Shaping an antibody Fv against a bacterial ubiquitin-like protein

A phenylalanine lies on a strand of the target, a bacterial ubiquitin-like domain-containing protein, just before the chain runs out into a tail ending in two glycines. The binder is an antibody Fv, edited one mutant at a time and compared with the baseline, the best design so far. All structures and binding effects are computed rather than measured.

Target: MAKITVRLYTTLKEKVGRGKVELEAKNVADALEELREQFGTKFTDQLYDPSGKIKNYYILLLSGHTVDKEEIKKTKVKEGDILHIFPPIAGG

Starting design: VH: EVQLVQSGAEVKKPGESLKISCKGSGYTDEVLLIGWVRQMPGKGLEWMGIIVVVISLIRYSPSFQGQVTISADKSITTAYLQWSSLKASDTAMYYCARVNLDFTSPVVDLWGQGTLVTVSS VL: DIVMTQTPLSSPVTLGQPASISCRSSQSLVNSNGVTYLSWLQQRPGQPPRLLIYEASKRFSGVPDRFSGSGAGTDFTLKISRVEAEDVGVYYCMQTFQLPYTFGGGTKVEIK

Structure prediction before any mutation:
Amino acid sequence: MAKITVRLYTTLKEKVGRGKVELEAKNVADALEELREQFGTKFTDQLYDPSGKIKNYYILLLSGHTVDKEEIKKTKVKEGDILHIFPPIAGG
Amino acid sequence: EVQLVQSGAEVKKPGESLKISCKGSGYTDEVLLIGWVRQMPGKGLEWMGIIVVVISLIRYSPSFQGQVTISADKSITTAYLQWSSLKASDTAMYYCARVNLDFTSPVVDLWGQGTLVTVSS
Amino acid sequence: DIVMTQTPLSSPVTLGQPASISCRSSQSLVNSNGVTYLSWLQQRPGQPPRLLIYEASKRFSGVPDRFSGSGAGTDFTLKISRVEAEDVGVYYCMQTFQLPYTFGGGTKVEIK
């Protein structure tokens, strides 16, 4: 388990109520599950499609590197990492 | 303090190439989105395109697609705007600007000082 | 592309008097969560643009309270309650609702 920061932007930040969430996780999947547990549908309705997959236009960045959405369980985090849930550039 | 610092003014002839730069300083642990904006002499502002520096994801305005190249070097937090063959009609002021995603919408909240490009025979 | 139309093109104003600038977008700039993707920029002579107002009505940090924005949907207004000498310049509205981002044609504010 490592202490990490998750950064949320624009609509996701608005719905969750903050742009920065500190949590403990062992991998990216674990971090996303912690966010689901803490924020519920405010978080999941924005990030996931109806089938439960991360919406195609979001990009996950872990300390400057893209994270393959199919590899989130295998993508370990380390102490002080920052996970960005990067939104679409266009608003609407 | 975060700043966008652009390369200096350029005087060029038609047909020459040019690459101008925009360096983000004072950045730590943040995603940097840089847009490029053209202002022709005595005219308004035109959005040329945007780059997400850390992953080099680029979106051009349609009228600038194929006319310029936007690129970045994430190791020095720098975005570039580049012409392979300048025309006299490329004479303009070129600004870089940050698109800040830490608001509830994308907000352009920081501008470079501008780079004047003059293309003349 | 979203077309942004500003009026007037030029606004000569007596020092200390109000100024009002209009911006109309070719489509709504409000998303399903009620967020408005409209900013106002100021460009003083010989300077880069700077942000005044974001999300239609929110004043950016360090912007004097004589600047205010209003409107929703497609019709927006920037007001300067009492024009000062340093307010001379060109004002632009800008949308970030969709790419490419687009600007209004500009309104020149000058002292008469």

Numbering is sequential along each chain and follows no antibody scheme. Binder residues carry VH or VL, and residues without a chain label are the target's. At the start, VH V31, VH L33, VH V52 and VH L101 gather around that phenylalanine, F86. VH CDR3 runs past Y9 and T10 to a helix bearing K13, E14 and K15, while VL meets the helix and the tail, I89 to G92.

Predicted binding strength for VH D102→N/VL N33→L is about level with the starting design, which remains the baseline. The neutral asparagine gives up salt bridges to R7 and K13, but hydrogen-bonds to R7, lies against Y9 and keeps a backbone bond to K13. The leucine trades a hydrogen bond with K15 for packing on T11 and K15. These gains and losses may cancel.

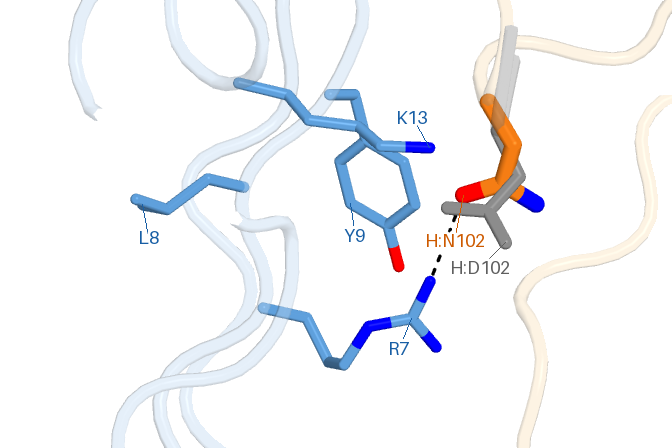
VH D102→N is shown with the old side chain gray, the new one orange, and target residues R7, Y9 and K13 blue. These views use one predicted model apiece and draw its polar contacts as dashes; the discussion ignores those that don't recur across predictions.

Between the baseline and VL Y37→D/VL L99→A, the better predicted binder is the mutant, which becomes the new baseline. Both side chains shrink beside the tail: aspartate loses the tyrosine's contact with G91, and alanine only grazes A90 where leucine rested on I89. Elsewhere, VH V31 gains Y9 and VH V54 gains L61, although VL F97 releases G92. Less bulk at the tail may let VH settle more favorably.

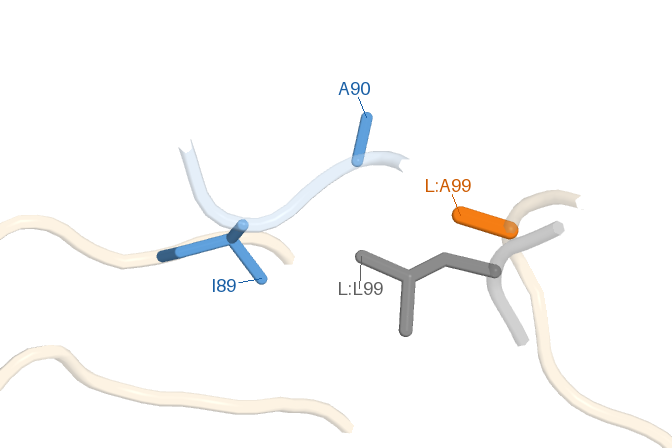
VL L99→A is shown beside I89 and A90.

Once VH F103→I/VL N31→Q/VL N33→L is made, the binder is expected to grip more loosely than the baseline. The isoleucine loses the phenylalanine's backbone hydrogen bond to T10. In VL CDR1, glutamine scarcely reaches T11, and leucine replaces hydrogen bonds to T11 and K15 with packing along the helix. A β-branched residue may fit VH CDR3 poorly, but its effect is not isolated.

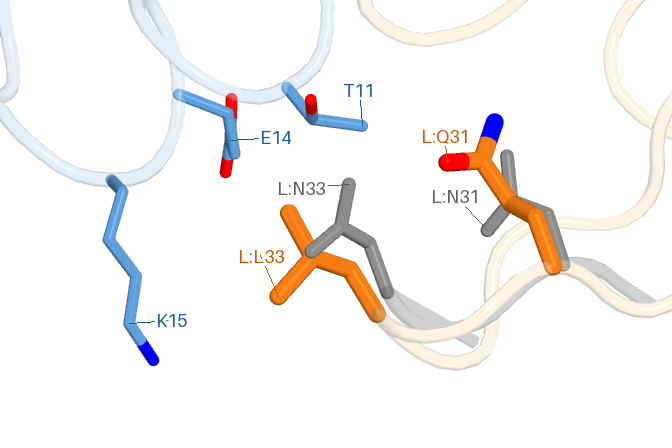
VL N33→L and VL N31→Q are shown with T11, E14 and K15.

Against the baseline, VH R59→M/VH L101→H sharply lowers predicted affinity. Methionine loses the arginine's packing on I89. Histidine keeps the leucine's contacts with Y9, T10, F86 and P87, and even adds a hydrogen bond to the I89 backbone. However, VH V31 leaves Y9 and VH V54 leaves L61. A polar ring may suit this largely nonpolar spot less well than leucine does.

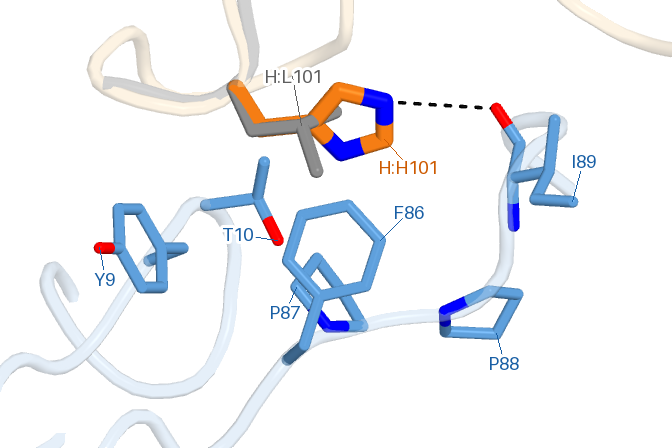
VH L101→H is shown among Y9, T10, F86, P87 and I89.

VH I51→T/VH S105→V leaves the Fv a weaker binder in the prediction. Threonine loses a faint contact with I89, and valine, like the serine before it, only brushes T10. Other contacts rearrange, with VH I55 leaving I59 and VL N33 losing its hydrogen bond to T11. The edited residues' own contacts do not explain the decline.

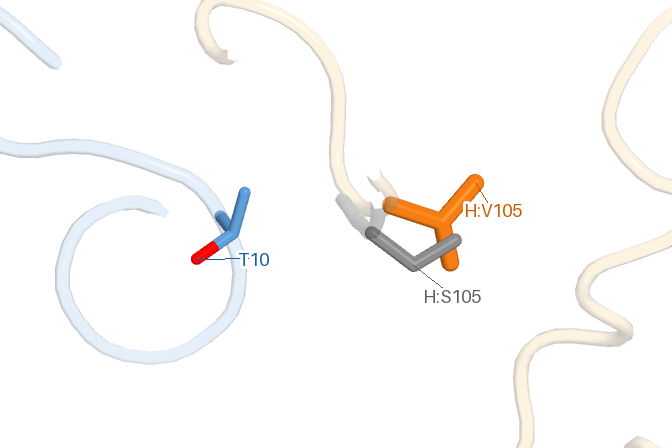
VH S105→V is shown next to T10.

Computed binding strength for VH D29→Q/VH R59→L/VH L101→Y is far below the baseline's. Glutamine forfeits the aspartate's salt bridge with R7, and the new leucine meets A90 where arginine met I89. Tyrosine preserves the contacts of VH L101 and adds a hydrogen bond to the P88 backbone, but VH V52 comes off F86. Lost charge pairing and crowding by the ring are both plausible costs.

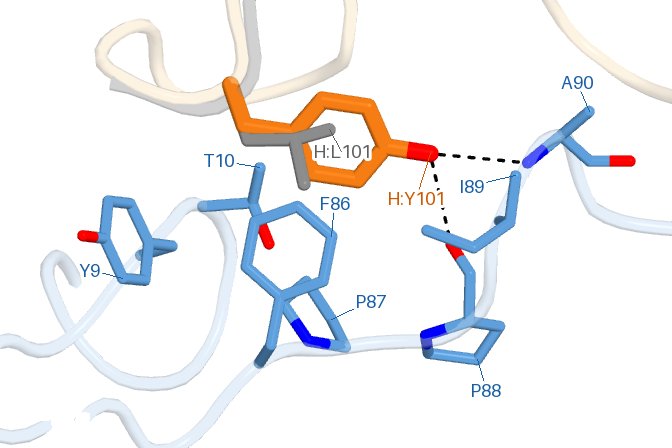
VH L101→Y is shown with Y9, T10, F86, P87 and P88.

Of the baseline and VH I55→V/VH T104→L/VL N33→E, the baseline is predicted to bind much better. The shorter valine no longer reaches I59. Leucine lies on E14 as threonine did, but offers this charged residue no hydroxyl. Glutamate loses the asparagine's hydrogen bonds to T11 and K15, and its charge may be unwelcome near E14.

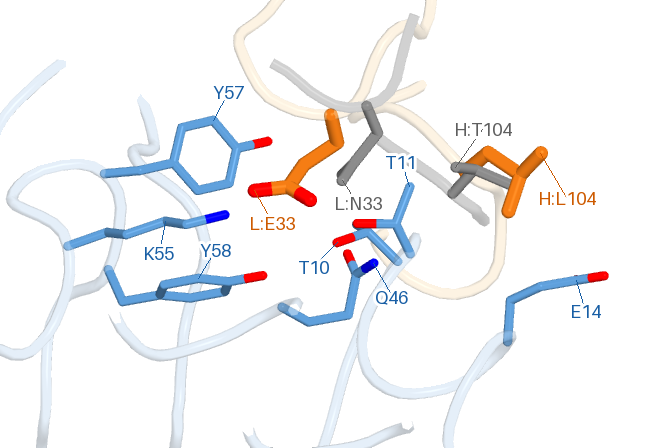
VL N33→E and VH T104→L are shown near T10, T11, E14 and Q46, with the old binder laid onto the new pose.

With VH L32→Y/VH I58→T/VH F103→I in place, the modelled grip is looser than the baseline's. The first position has no lasting target contact before or after, and the second stays at the fringe of I89. Isoleucine at VH 103 again loses the backbone bond to T10. The recurrence suggests that phenylalanine supports the loop's shape, though other edits accompany it both times.

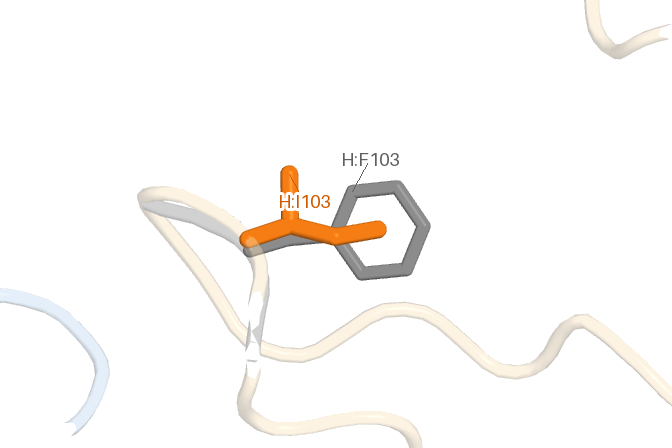
VH F103→I is shown with no target residue close enough to draw.

Relative to the baseline, VH R59→N/VH F103→T/VH T104→L greatly reduces computed affinity. Asparagine touches A90 instead of I89, threonine at VH 103 loses the backbone bond to T10, and leucine spreads from E14 onto T11. The whole pose shifts, with VH V31, VH V52 and VH V54 leaving Y9, F86 and L61 respectively. The penalty may therefore be spread across the interface.

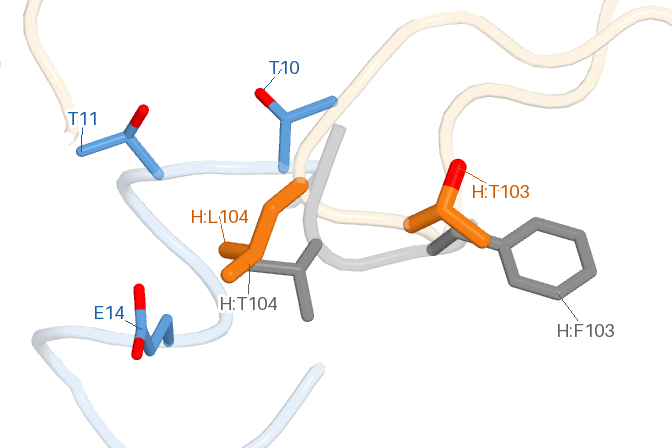
VH T104→L and VH F103→T are shown with T10, T11 and E14.

VH V107→T/VL V35→I/VL T36→I makes the Fv a stronger predicted binder, and all three edits enter the baseline. None of these positions holds a steady contact with the target, before or after. Elsewhere, VH E30 gains a hydrogen bond to H84 and VH T104 settles against T11, while VL N33 loses its hydrogen bond to T11. VH F103 loses its bond to T10, so that bond alone is unlikely to explain the earlier declines. The contacts give no clear reason for the gain, which may come from loop shape.

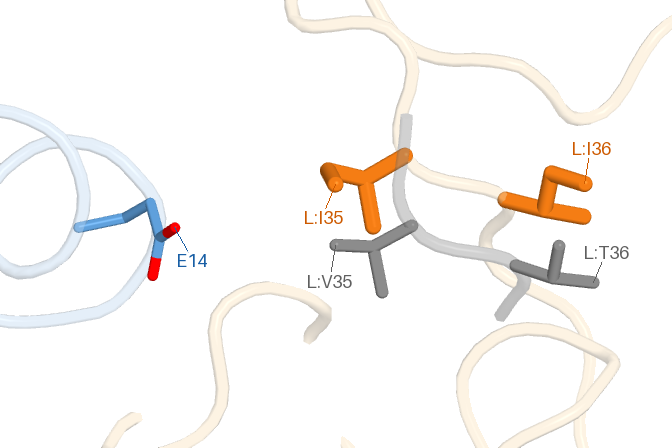
VL V35→I and VL T36→I are shown with E14.

Predicted binding strength for VH V54→E/VL N33→L is lower than for the new baseline. Glutamate keeps the valine's contact with G64 but loses L61, while leucine adds E14 to the packing on T11 and K15. The salt bridge from VH D29 to R7 also disappears. Placing a carboxylate where valine met a hydrophobic side chain is a likely cost.

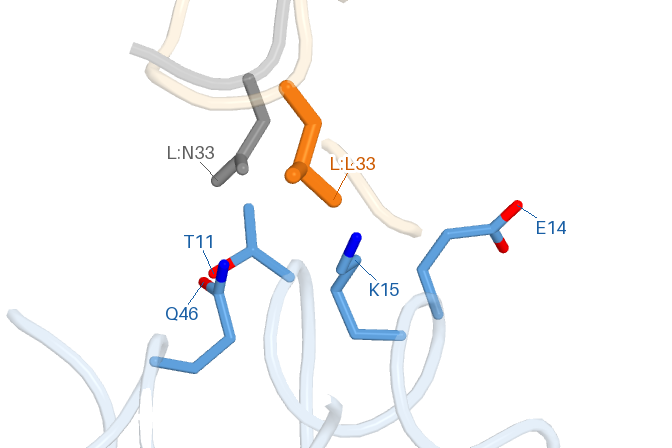
VL N33→L is shown with T11, E14, K15 and Q46.

Between the baseline and VH E30→L/VH L101→F/VL F97→V, the prediction strongly favors the baseline. Leucine at VH 30 moves to Y9 and cannot make the glutamate's hydrogen bonds to H84 and the G64 backbone. Phenylalanine at VH 101 retains Y9 and T10 but touches P87 in place of F86, and valine drops a slight contact with G91. Both the lost polar bonds and the altered fit at F86 could contribute.

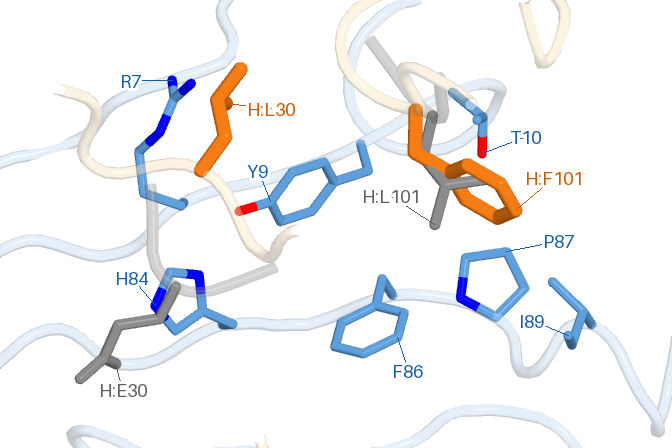
VH L101→F and VH E30→L are shown among Y9, T10, H84, F86 and P87.

Once VH E30→D/VL N33→L/VL Y101→L is made, the binder is expected to grip more tightly, and this mutant becomes the baseline. The shorter aspartate keeps the hydrogen bond to the G64 backbone, leaves S63 and packs against H84 instead of bonding to it. VL L33 spans T11, E14 and K15, while VL L101 gives up a marginal contact with I89. VH I55 also regains I59. Because VL N33→L has appeared in level and weaker mutants too, the credit belongs to the combination.

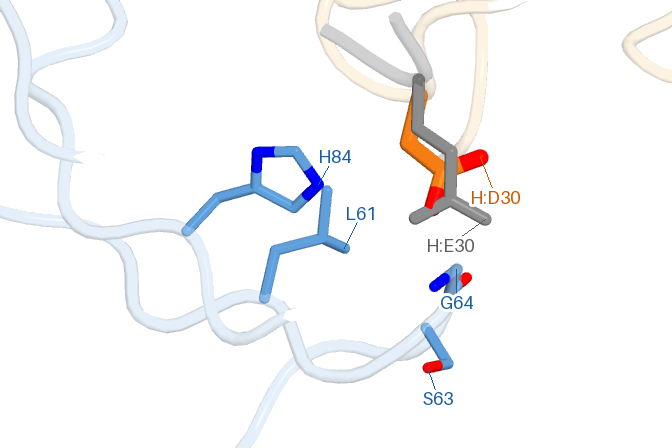
VH E30→D is shown with L61, S63, G64 and H84.

From this baseline, VH D29→F/VH T104→S/VL L33→N steeply lowers predicted affinity. Phenylalanine abandons the salt bridge to R7. Serine still touches E14 but loses the hydrogen bond to it and the packing on T11, suggesting that threonine's methyl helps position its hydroxyl. The restored asparagine bonds to Q46 but no longer covers E14.

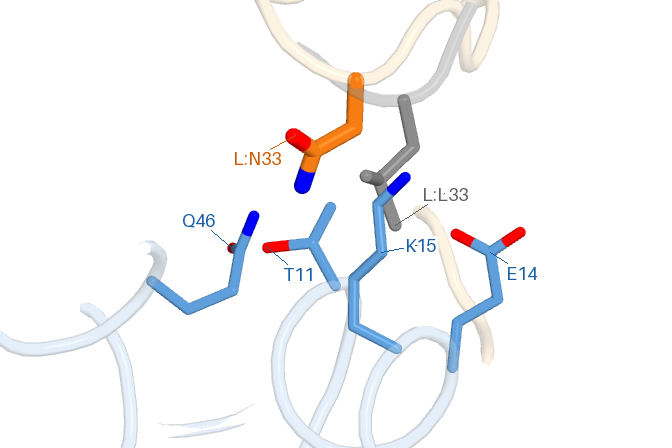
VL L33→N is shown beside T11, E14, K15 and Q46.

VH D30→F/VH V52→K/VH R59→K leaves a much weaker predicted binder than the baseline. Phenylalanine loses G64 and H84 and hardly reaches R7. Lysine at VH 52 exchanges packing on F86 and P88 for a hydrogen bond to the P87 backbone, probably poor compensation for putting charge on a nonpolar surface. Lysine at VH 59 preserves the arginine's charge but little of its contact with I89.

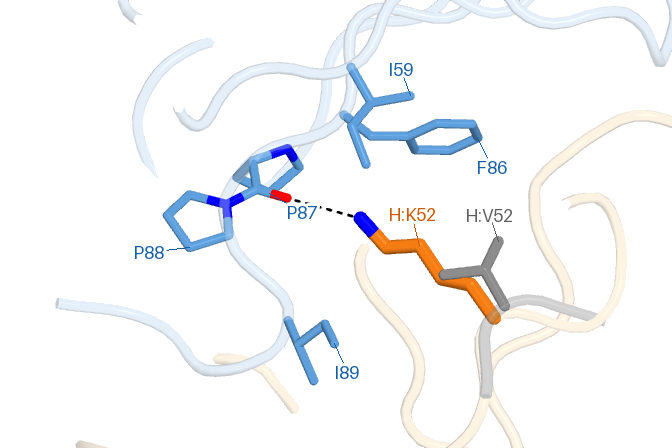
VH V52→K is shown with I59, F86, P87 and P88.

Modelled binding strength for VH I50→W/VH P106→Y/VL N31→Q falls far short of the baseline's. Tryptophan still rests on I89, tyrosine adds I89 to the proline's contacts with T10 and A90, and glutamine loses a glancing contact with T11. However, VH V31 and VH D102 both lose Y9. Large rings at the tail, or removal of the proline's constraint, may unsettle the neighboring packing.

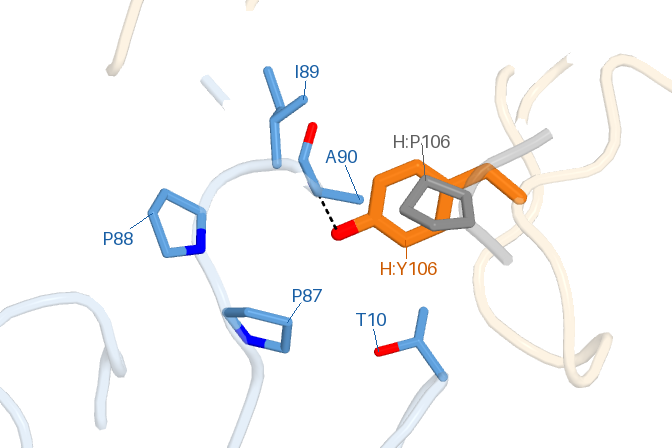
VH P106→Y is shown with T10, I89 and A90.

Of the baseline and VH I55→D/VH L101→T/VL A99→F, the baseline is by far the better predicted binder. Aspartate leaves I59 for L61 and a hydrogen bond to T66. Threonine holds Y9 and T10 but no longer reaches F86, and phenylalanine returns bulk to the tail at A90. VH D30 also turns from G64 and H84 to R7. The new polar contacts apparently do not repay what is lost.

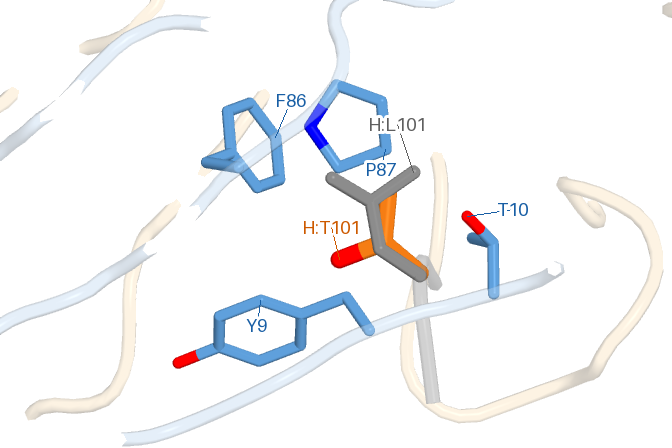
VH L101→T is shown among Y9, T10, F86 and P87.

The best design overall carries VH E30→D/VH V107→T/VL N33→L/VL V35→I/VL T36→I/VL Y37→D/VL L99→A/VL Y101→L. It is predicted to bind far better than the starting design, and its interface is modelled with confidence.

Final design: VH: EVQLVQSGAEVKKPGESLKISCKGSGYTDDVLLIGWVRQMPGKGLEWMGIIVVVISLIRYSPSFQGQVTISADKSITTAYLQWSSLKASDTAMYYCARVNLDFTSPTVDLWGQGTLVTVSS VL: DIVMTQTPLSSPVTLGQPASISCRSSQSLVNSLGIIDLSWLQQRPGQPPRLLIYEASKRFSGVPDRFSGSGAGTDFTLKISRVEAEDVGVYYCMQTFQAPLTFGGGTKVEIK

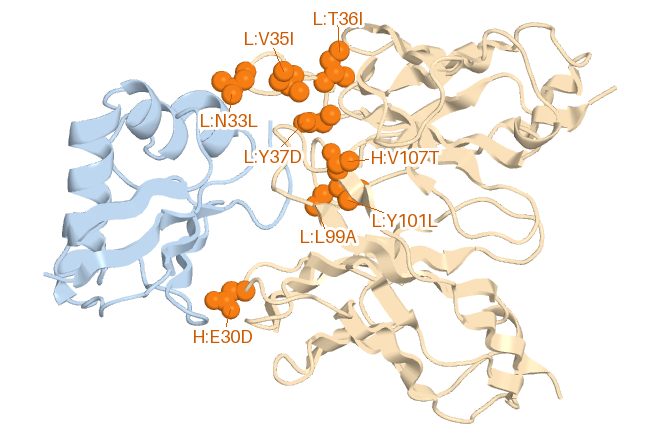
The whole final complex is shown with the target pale blue, the binder pale orange and the side chains that differ from the start as orange spheres.

Since every mutant combines edits, the preferences of single positions remain inferences. The predictions favor an aliphatic core of modest size: VH V31, VH V52 and VH L101 around F86, with VH V54 on L61 and VH I55 on I59. Leucine appears well matched to VH 101, where every mutant with a ring or a shorter polar residue fares far worse.

Around that core, the predictions favor aspartate at VH 29 for R7, an acidic hydrogen-bond acceptor at VH 30 for G64, threonine at VH 104 for T11 and E14, and arginine at VH 59 against I89. They also favor keeping VH F103 and VH P106. VH D102 pairs with R7 and K13, although asparagine is tolerated in one combination, and leucine at VL 33 can cover the helix. Near the tail, the predictions prefer smaller side chains at VL 37 and VL 99. They argue against charges on the hydrophobic patch, added aromatic bulk beside the tail, and new hydrogen bonds bought at the expense of packing on Y9, L61 and F86.